The target was GldH, a gliding motility lipoprotein from Cytophagia. Its binding site consisted mostly of loops, with a few strand residues, and mixed aromatic side chains and prolines with exposed backbone and scattered charges.

Target sequence: MRFLKLAVLLIFGAFLTSCNENVVYNAHEDIKDGLWYIKNKPTFKVEIKDTVQAYNLYYVLRNALQYPYYNLYMNRQFIGPDNKMITNTLEEVFLSNETTGKPFGNGLGDLFDHKIPFLKNYHFPRSGVYTFTLTQSMRQNPLPFILSVGISVEKVQPKKN

Starting minibinder, 65 residues: MKERRKKIKERNYKPALEFLENYDEYREYFENPGDEDEPDYPRPRGGKYFEEFLEFLKELKEELQ

Co-folded model of the target and the binder:
Amino acid sequence: MRFLKLAVLLIFGAFLTSCNENVVYNAHEDIKDGLWYIKNKPTFKVEIKDTVQAYNLYYVLRNALQYPYYNLYMNRQFIGPDNKMITNTLEEVFLSNETTGKPFGNGLGDLFDHKIPFLKNYHFPRSGVYTFTLTQSMRQNPLPFILSVGISVEKVQPKKN
Amino acid sequence: MKERRKKIKERNYKPALEFLENYDEYREYFENPGDEDEPDYPRPRGGKYFEEFLEFLKELKEELQ
């Protein structure tokens, strides 16, 4: 019994120290009233210190079940530490199956969370603060039922052999 | 259960009302989906989820009357 209690404590302690050190940035903006106006341009400032490290960059999105479309067009401005634009990209992402309407992402009640890669194995060209600005581009202003918009930046881990 | 449904309805009221007030403009996306070659065009969900969305709007319209 004493060794079993010690083993349980060790497992519990290991679980508590299992933080996700790979996430170097995770932030979102709540969309007021679930009405995303084109003039509302969520902006995220990401400090990068290590230019040898590869990163995966994700959109982090939340929509309500009532979002009527299977797609979402967004514009992404990507600005370097020198305030020069690196890219300005119109990108389509998919929030549900086109045919069945079944939501992708992880559901919690009537809310659906999406983590969608937009850059994989990316190396930043210099250290500093990078700026990402996201704008909805859905021909509908405001766009309803998008509840939050964000970015996650994560270190690529070496694959274990 | 009753409190969770109330919160869902309160959260969705404004975006649903916005859609309902502009329904004639927005229904075009349901009835005449855009050309696949045209970028930034909203695409309606298939299956029961779109029907449930329309039913949600209908219920809201009846409550406002």

All structures and binding effects described here were computed, and none was measured in an experiment.

The binder's first helix lay against target P142, P144 and F145 and formed salt bridges to target D33 and D110. A long binder loop ran from target R139 past Y70 and N71 to G101, and the third helix covered target L65, Q66 and P68. Each mutant was compared with the parent sequence, meaning the best design up to that point.

The first mutant combined F30Y and Y41D. Binder F30, in the second helix, had grazed target Y69, while loop residue Y41 had rested on target R139 and hydrogen-bonded through its backbone to N71. Carrying both mutations, the binder formed a weaker predicted interaction than the parent sequence. It could not be placed reliably, so the loss of a ring against target R139 was only a possible cause.

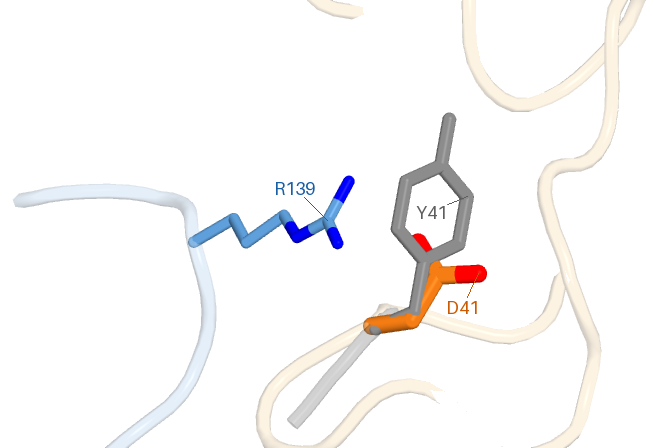
Y41D beside target R139, with the old side chain gray, the new one orange and the target's residues blue. These views use one predicted model apiece and draw its polar contacts as dashes; some don't hold up in repeat predictions, and the text doesn't count them.

Next came N22E and D40N. Binder N22, in the first helix, had no steady partner, whereas D40 in the loop touched target Y73 and S137 and formed a salt bridge with R139. This mutant was predicted to bind more loosely. N40 kept only target Y73, and binder R11 lost its salt bridge to target D110. The missing charge pairs may have mattered, although neither mutation was tested alone.

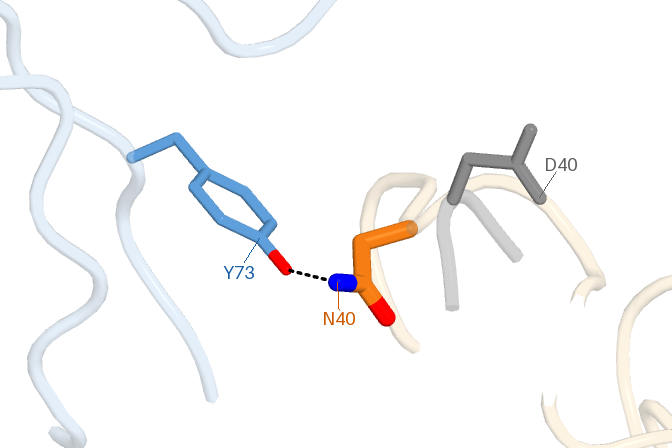
D40N near target Y73, with the old binder laid onto the new pose.

N12F and G46K changed the first helix and the loop. Binder N12 had hydrogen-bonded to target Q66 and touched F145, and G46 had made backbone hydrogen bonds with target E98 and G101. In this mutant, the modelled bond with the target was stronger, and it became the parent sequence. F12 settled against target A64, F145 and L147, while K46 only brushed the target loop from E98 to G101. Burying a ring on that nonpolar patch plausibly outweighed the lost hydrogen bonds.

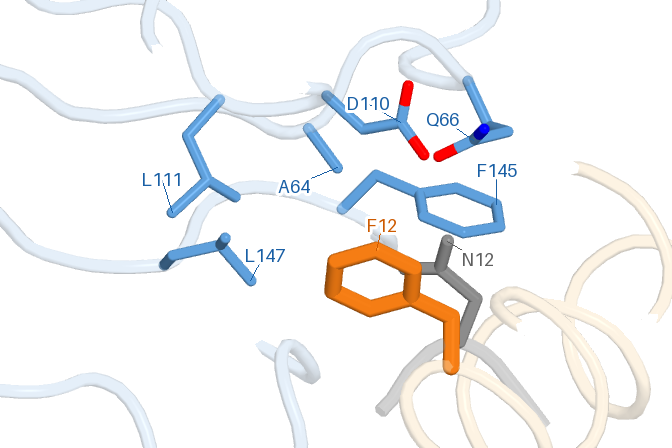
N12F among target A64, Q66, F145 and L147.

F30Y was then paired with R43K. Binder F30 now had no steady contact, while loop residue R43 lay against target Y70 and N71 and hydrogen-bonded to both through its backbone. The predicted interface after these mutations was about as stable as before, so the parent sequence stayed. Y30 found no partner. K43 preserved the arginine's contacts and added a salt bridge to target E92, but binder Y41 came off target R139, perhaps offsetting any gain.

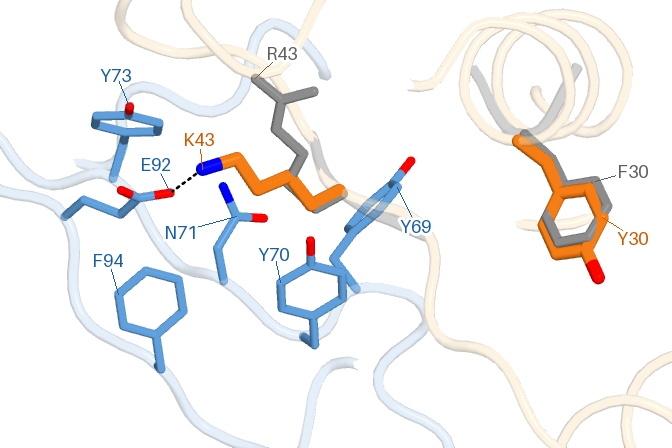
R43K and F30Y with target Y69, Y70, N71 and E92.

Another mutant joined R43K to Y49R. Binder R43 lay along target Y70 and N71, and Y49, in the third helix, leaned on target G101 and K102. What the pair did to predicted binding was weaken it. K43 again reached target E92, but R49 touched only target L65. Since R43K had just been tolerated, suspicion fell on the loss of the tyrosine, whose flat ring probably suited that target loop.

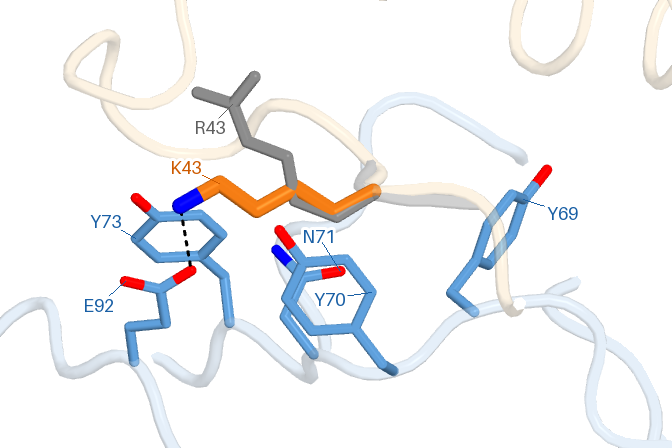
R43K beside target Y69, Y70, N71, Y73 and E92.

F19M and D40N followed. Binder F19, in the first helix, touched target P68 and P144, and D40 touched target Y73 and held R139 by a salt bridge and a backbone hydrogen bond. Carrying these mutations, the binder roughly matched the parent sequence in computed binding and was not kept. M19 retained both prolines and added target F145. N40 met target L90 and hydrogen-bonded to the backbones of S137 and R139, which may have made up for the missing charge.

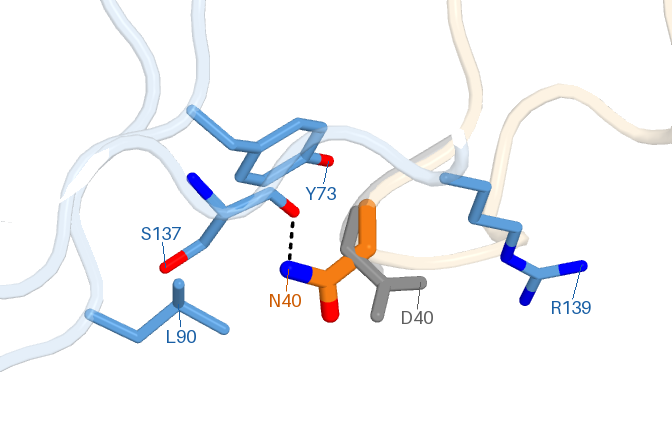
D40N among target Y73, L90, S137 and R139.

R43H and K46H put two histidines in the binder loop, where R43 had bonded to target Y70 and N71 and K46 had skimmed target E98 to G101. This binder was predicted to hold the target far more loosely. No dependable arrangement emerged, so contacts could not explain the result. Short, mostly neutral rings may have been poor substitutes for flexible, positive side chains.

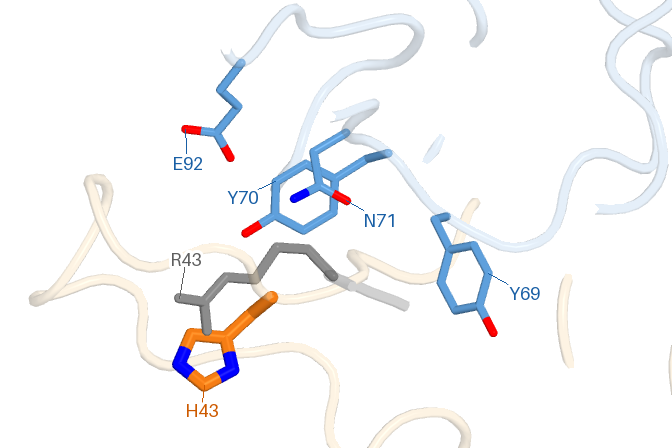
R43H near target Y69, Y70, N71 and E92, with the mutant laid onto the earlier design's pose.

P15A and D40P removed one proline and introduced another. Binder P15, in the first helix, had sat on target P144 and F145, and D40 had engaged target Y73 and R139. In this mutant, the computed bond was weaker than in the parent sequence. A15 contacted target Q140, P142 and P144, and binder F12 slipped off target A64 and L147. P40 kept the backbone bond to target R139 but could form no salt bridge. Either disturbance could have been responsible.

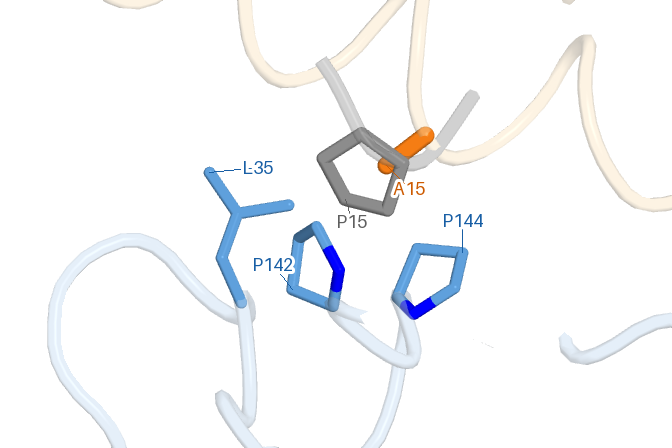
P15A near target L35, P142 and P144, with the old binder laid onto the new pose.

E18R and P42R introduced two arginines. Binder E18, in the first helix, had rested on target L35 and P142, and loop residue P42 on target Y69, M138 and R139. The modelled interface afterwards was plausibly less stable. R18 kept its partners and added a hydrogen bond to target Y37. R42 lost touch with target R139, however, and binder E38 lost its salt bridge to it, suggesting that a positive charge at position 42 sat poorly near that arginine.

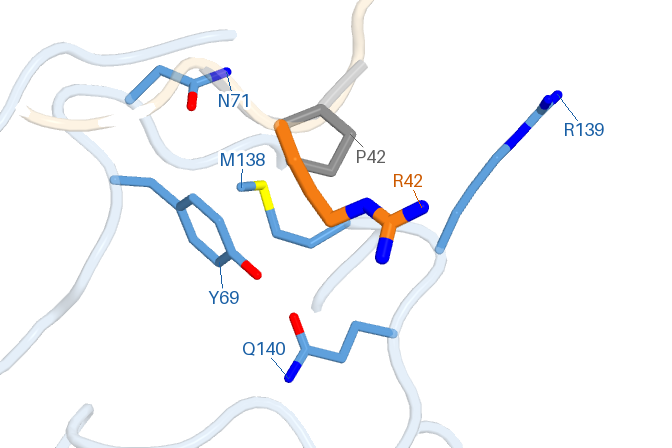
P42R among target Y69, N71, M138, R139 and Q140.

R5Y came with P39K. Binder R5, in the first helix, had no lasting contact, and loop residue P39 made a backbone hydrogen bond to target R139. What these mutations did to predicted binding was strengthen it greatly, and both entered the parent sequence. Y5 still had no partner, while K39 kept the bond and reached target L90. Binder F12 gained target Q66 and binder Y49 gained target L65, although binder D40 lost its salt bridge. Releasing the proline may have let the loop settle, but these modest changes did not fully explain so large a gain.

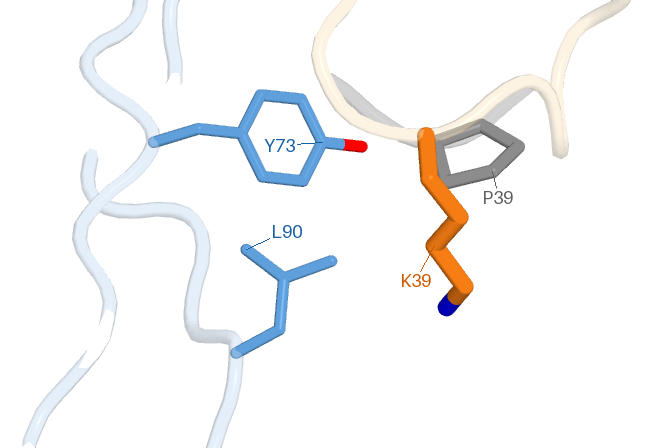
P39K beside target Y73 and L90.

R43K and Y49R were tried again in this background, where binder R43 still held target Y70 and N71 and Y49 spanned target L65, G101, K102 and P103. Carrying the pair, the binder formed a far weaker predicted interaction. K43 paired with target E92, but R49 retained only target L65. The arginine apparently could not replace the broad contact of the ring.

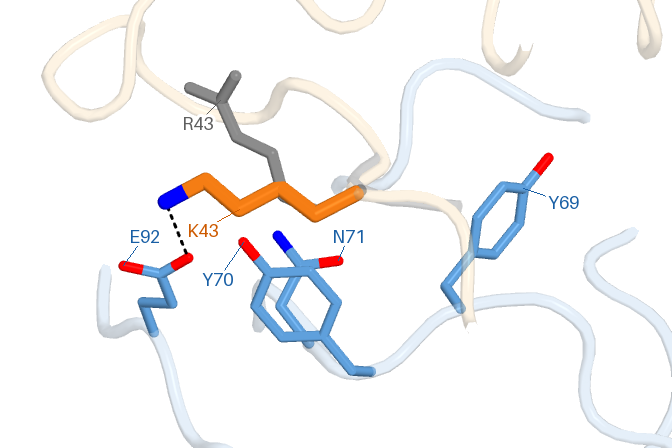
R43K with target Y69, Y70, N71 and E92.

R43K was next combined with R45L. Binder R43 lay on target Y70 and N71, and its loop neighbour R45 hydrogen-bonded to the backbones of target L65, Y67, P68 and G101 and touched Y69. This mutant was expected to bind much more loosely. K43 made its usual salt bridge. L45 nestled against target P68, Y69, Y70 and G101 but kept only the backbone bond to P68. Arginine can donate hydrogen bonds to several carbonyls at once, and leucine's inability to do so was the likely cost.

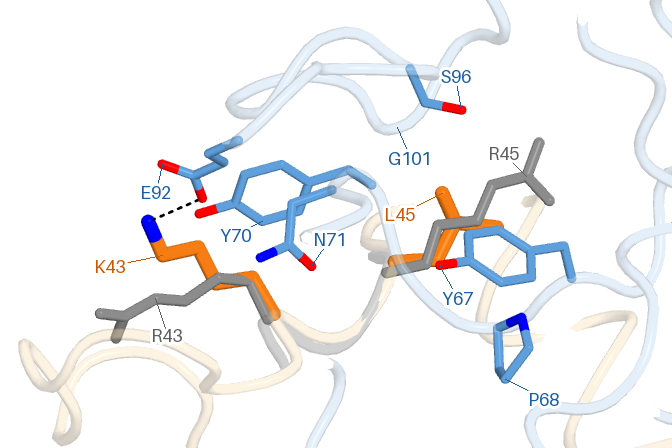
R45L and R43K among target Y67, P68, Y70, N71, E92 and G101.

A16L and R43K altered a first-helix alanine that just reached target F145 and the arginine beside target Y70 and N71. In this mutant, the predicted bond was far weaker than in the parent sequence. Yet L16 pressed on target F145, K43 paired with target E92, and binder P15 gained target D33, G34 and L35. These contacts did not explain the drop, though the larger leucine may have nudged the helix from its preferred seat.

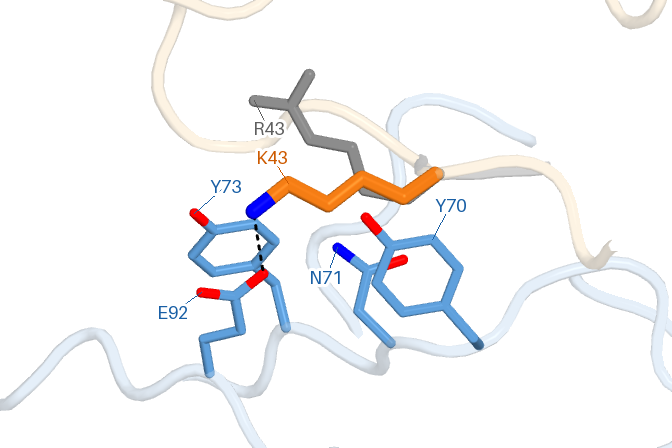
R43K near target Y70, N71, Y73 and E92.

R45L and Y49R were then made together. Binder R45 had bonded to the target backbone at L65, Y67, P68 and G101, and Y49 had covered target L65 and G101 to P103. The computed interface after these mutations was much less stable. L45 again kept only the hydrogen bond to target P68, while R49 took over those to target L65 and G101 and added one to S96. An arginine supplied from the helix seemingly could not stand in for the original arginine and tyrosine together.

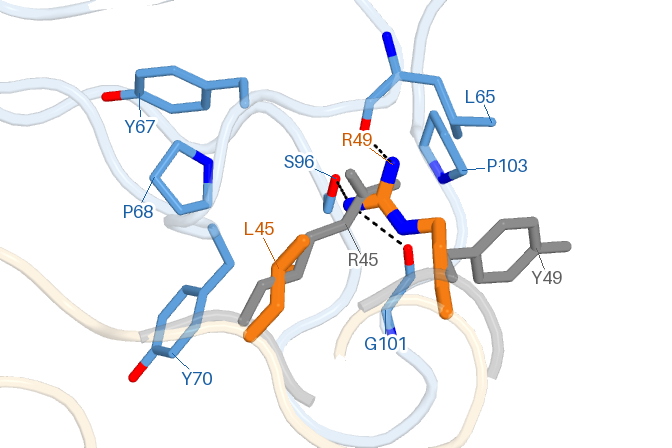
R45L and Y49R with target L65, Y67, P68, S96, G101 and P103.

R43Y and K46Y placed tyrosines where binder R43 had held target Y70 and N71 and K46 had lightly met target E98 to G101. Their predicted effect was to weaken binding severely, and the binder had no reliable placement. As with the histidines, rings or the loss of positive charge seemed unwelcome, but the two positions could not be judged separately.

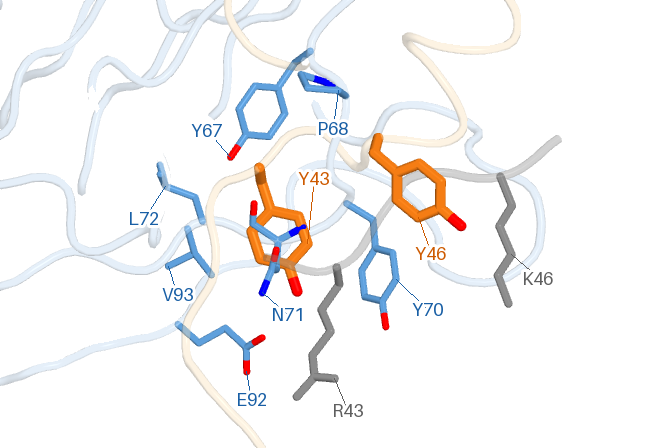
R43Y and K46Y near target Y67, P68, Y70, N71 and E92, with the mutant laid onto the earlier design's pose.

N22E was paired with R43K. Binder N22 still lacked a steady partner, and R43 lay along target Y70 and N71. Carrying these mutations, the binder formed a stronger predicted interaction and became the parent sequence. E22 touched target Q140, K43 added the salt bridge to target E92, and the backbone of binder D40 gained a hydrogen bond to target Y73. These contacts probably helped, but both mutations had also appeared in poorer mutants, so any benefit seemed to depend on context.

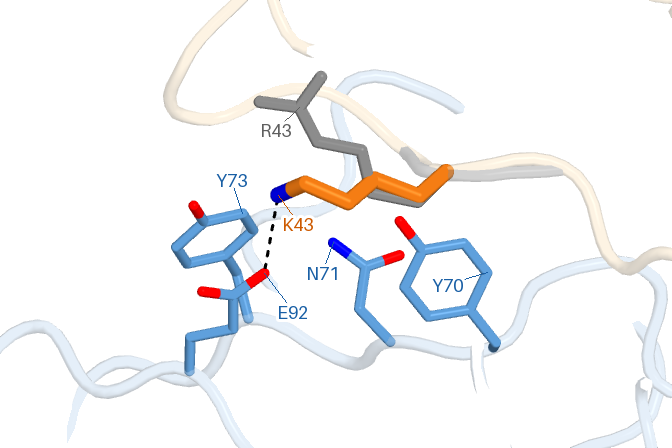
R43K beside target Y70, N71, Y73 and E92.

F12W and K46G revisited two earlier positions. Binder F12 sat on target A64, Q66, F145 and L147, and K46 grazed target E98 to G101. This mutant was modelled as binding far more loosely. W12 kept those partners, reached target D110 and L111, and hydrogen-bonded to Q66 and D110, while G46 recovered its backbone bonds. The added contacts left the result unexplained. Tryptophan's bulk may have displaced the helix, since binder E22 left target Q140, or glycine may have loosened the loop.

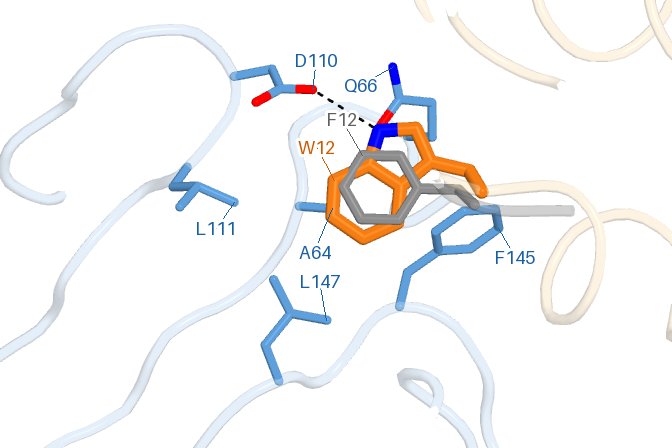
F12W among target A64, Q66, D110, L111, F145 and L147.

P15V and F30V introduced valines into the first two helices. Binder P15 had rested on target P144 and F145, and F30 by now lay on target Y69. In this mutant, the predicted bond was far weaker. V15 scarcely reached target N141 and P142, V30 had no steady contact, and the binder shifted, with its F12 leaving target A64. Branched valine perhaps fitted poorly in the proline's place and was too short to replace the ring.

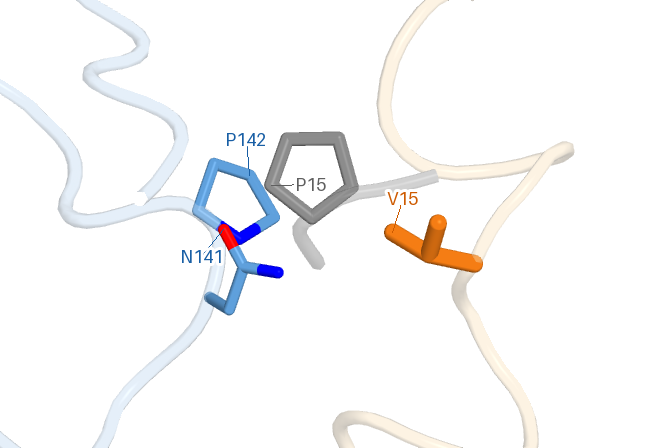
P15V near target N141 and P142, with the old binder laid onto the new pose.

F12L and P42D changed the binder ring on target A64, Q66, F145 and L147 and the proline on target Y69, M138 and R139. The modelled interface afterwards was much less stable. The binder adopted a different pose, with L12 on target P142 and D42 touching target Y73 and forming a salt bridge with R139. One or both original residues had probably helped fix its orientation.

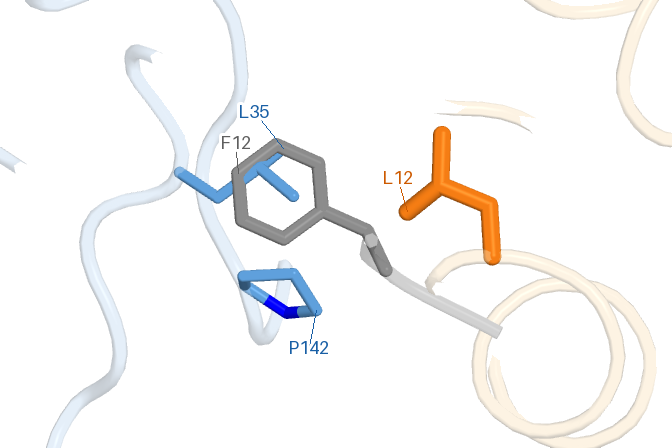
F12L near target L35 and P142, with the old binder laid onto the new pose.

The best design overall carried R5Y, N12F, N22E, P39K, R43K and G46K, and its predicted binding was far stronger than that of the start, with a confidently modelled interface.

Final sequence: MKERYKKIKERFYKPALEFLEEYDEYREYFENPGDEDEKDYPKPRKGKYFEEFLEFLKELKEELQ

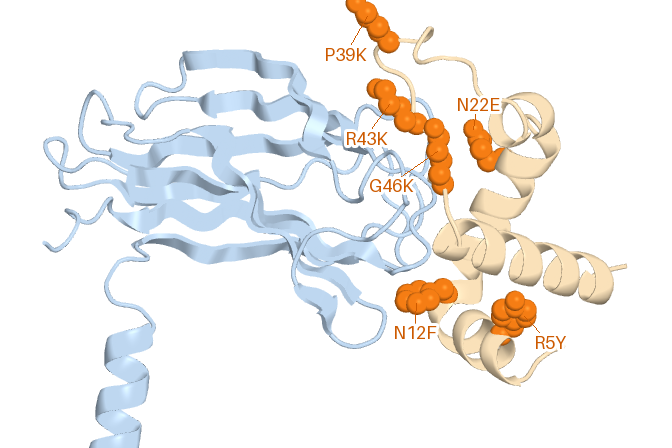
The whole final complex, with the target pale blue, the binder pale orange and the side chains that differ from the start as orange spheres.

Taken together, the predictions favored nonpolar helix contacts on either side of a hydrogen-bonded loop. On the binder's first helix, that meant phenylalanine at 12 for target A64, F145 and L147, with proline at 15 and a small residue at 16. Position 19 accepted phenylalanine or methionine, and binder R11 and K14 paired with target D110 and D33. On the third helix, they favored tyrosine at 49 across target L65 and G101 to P103.

In the binder loop, the predictions favored lysine at 39, tyrosine at 41 and proline at 42 near target R139, a flexible positive residue at 43, where lysine reached target E92, and arginine at 45 for the target's backbone carbonyls. They disfavored mutants with rings at both 43 and 46, leucine at 16 or 45, arginine at 49, a charge at 42, a replacement for proline at 15, or tryptophan or leucine at 12. Because the mutations came in pairs, each of these preferences remained an inference, and extra contacts alone were a poor guide to predicted binding.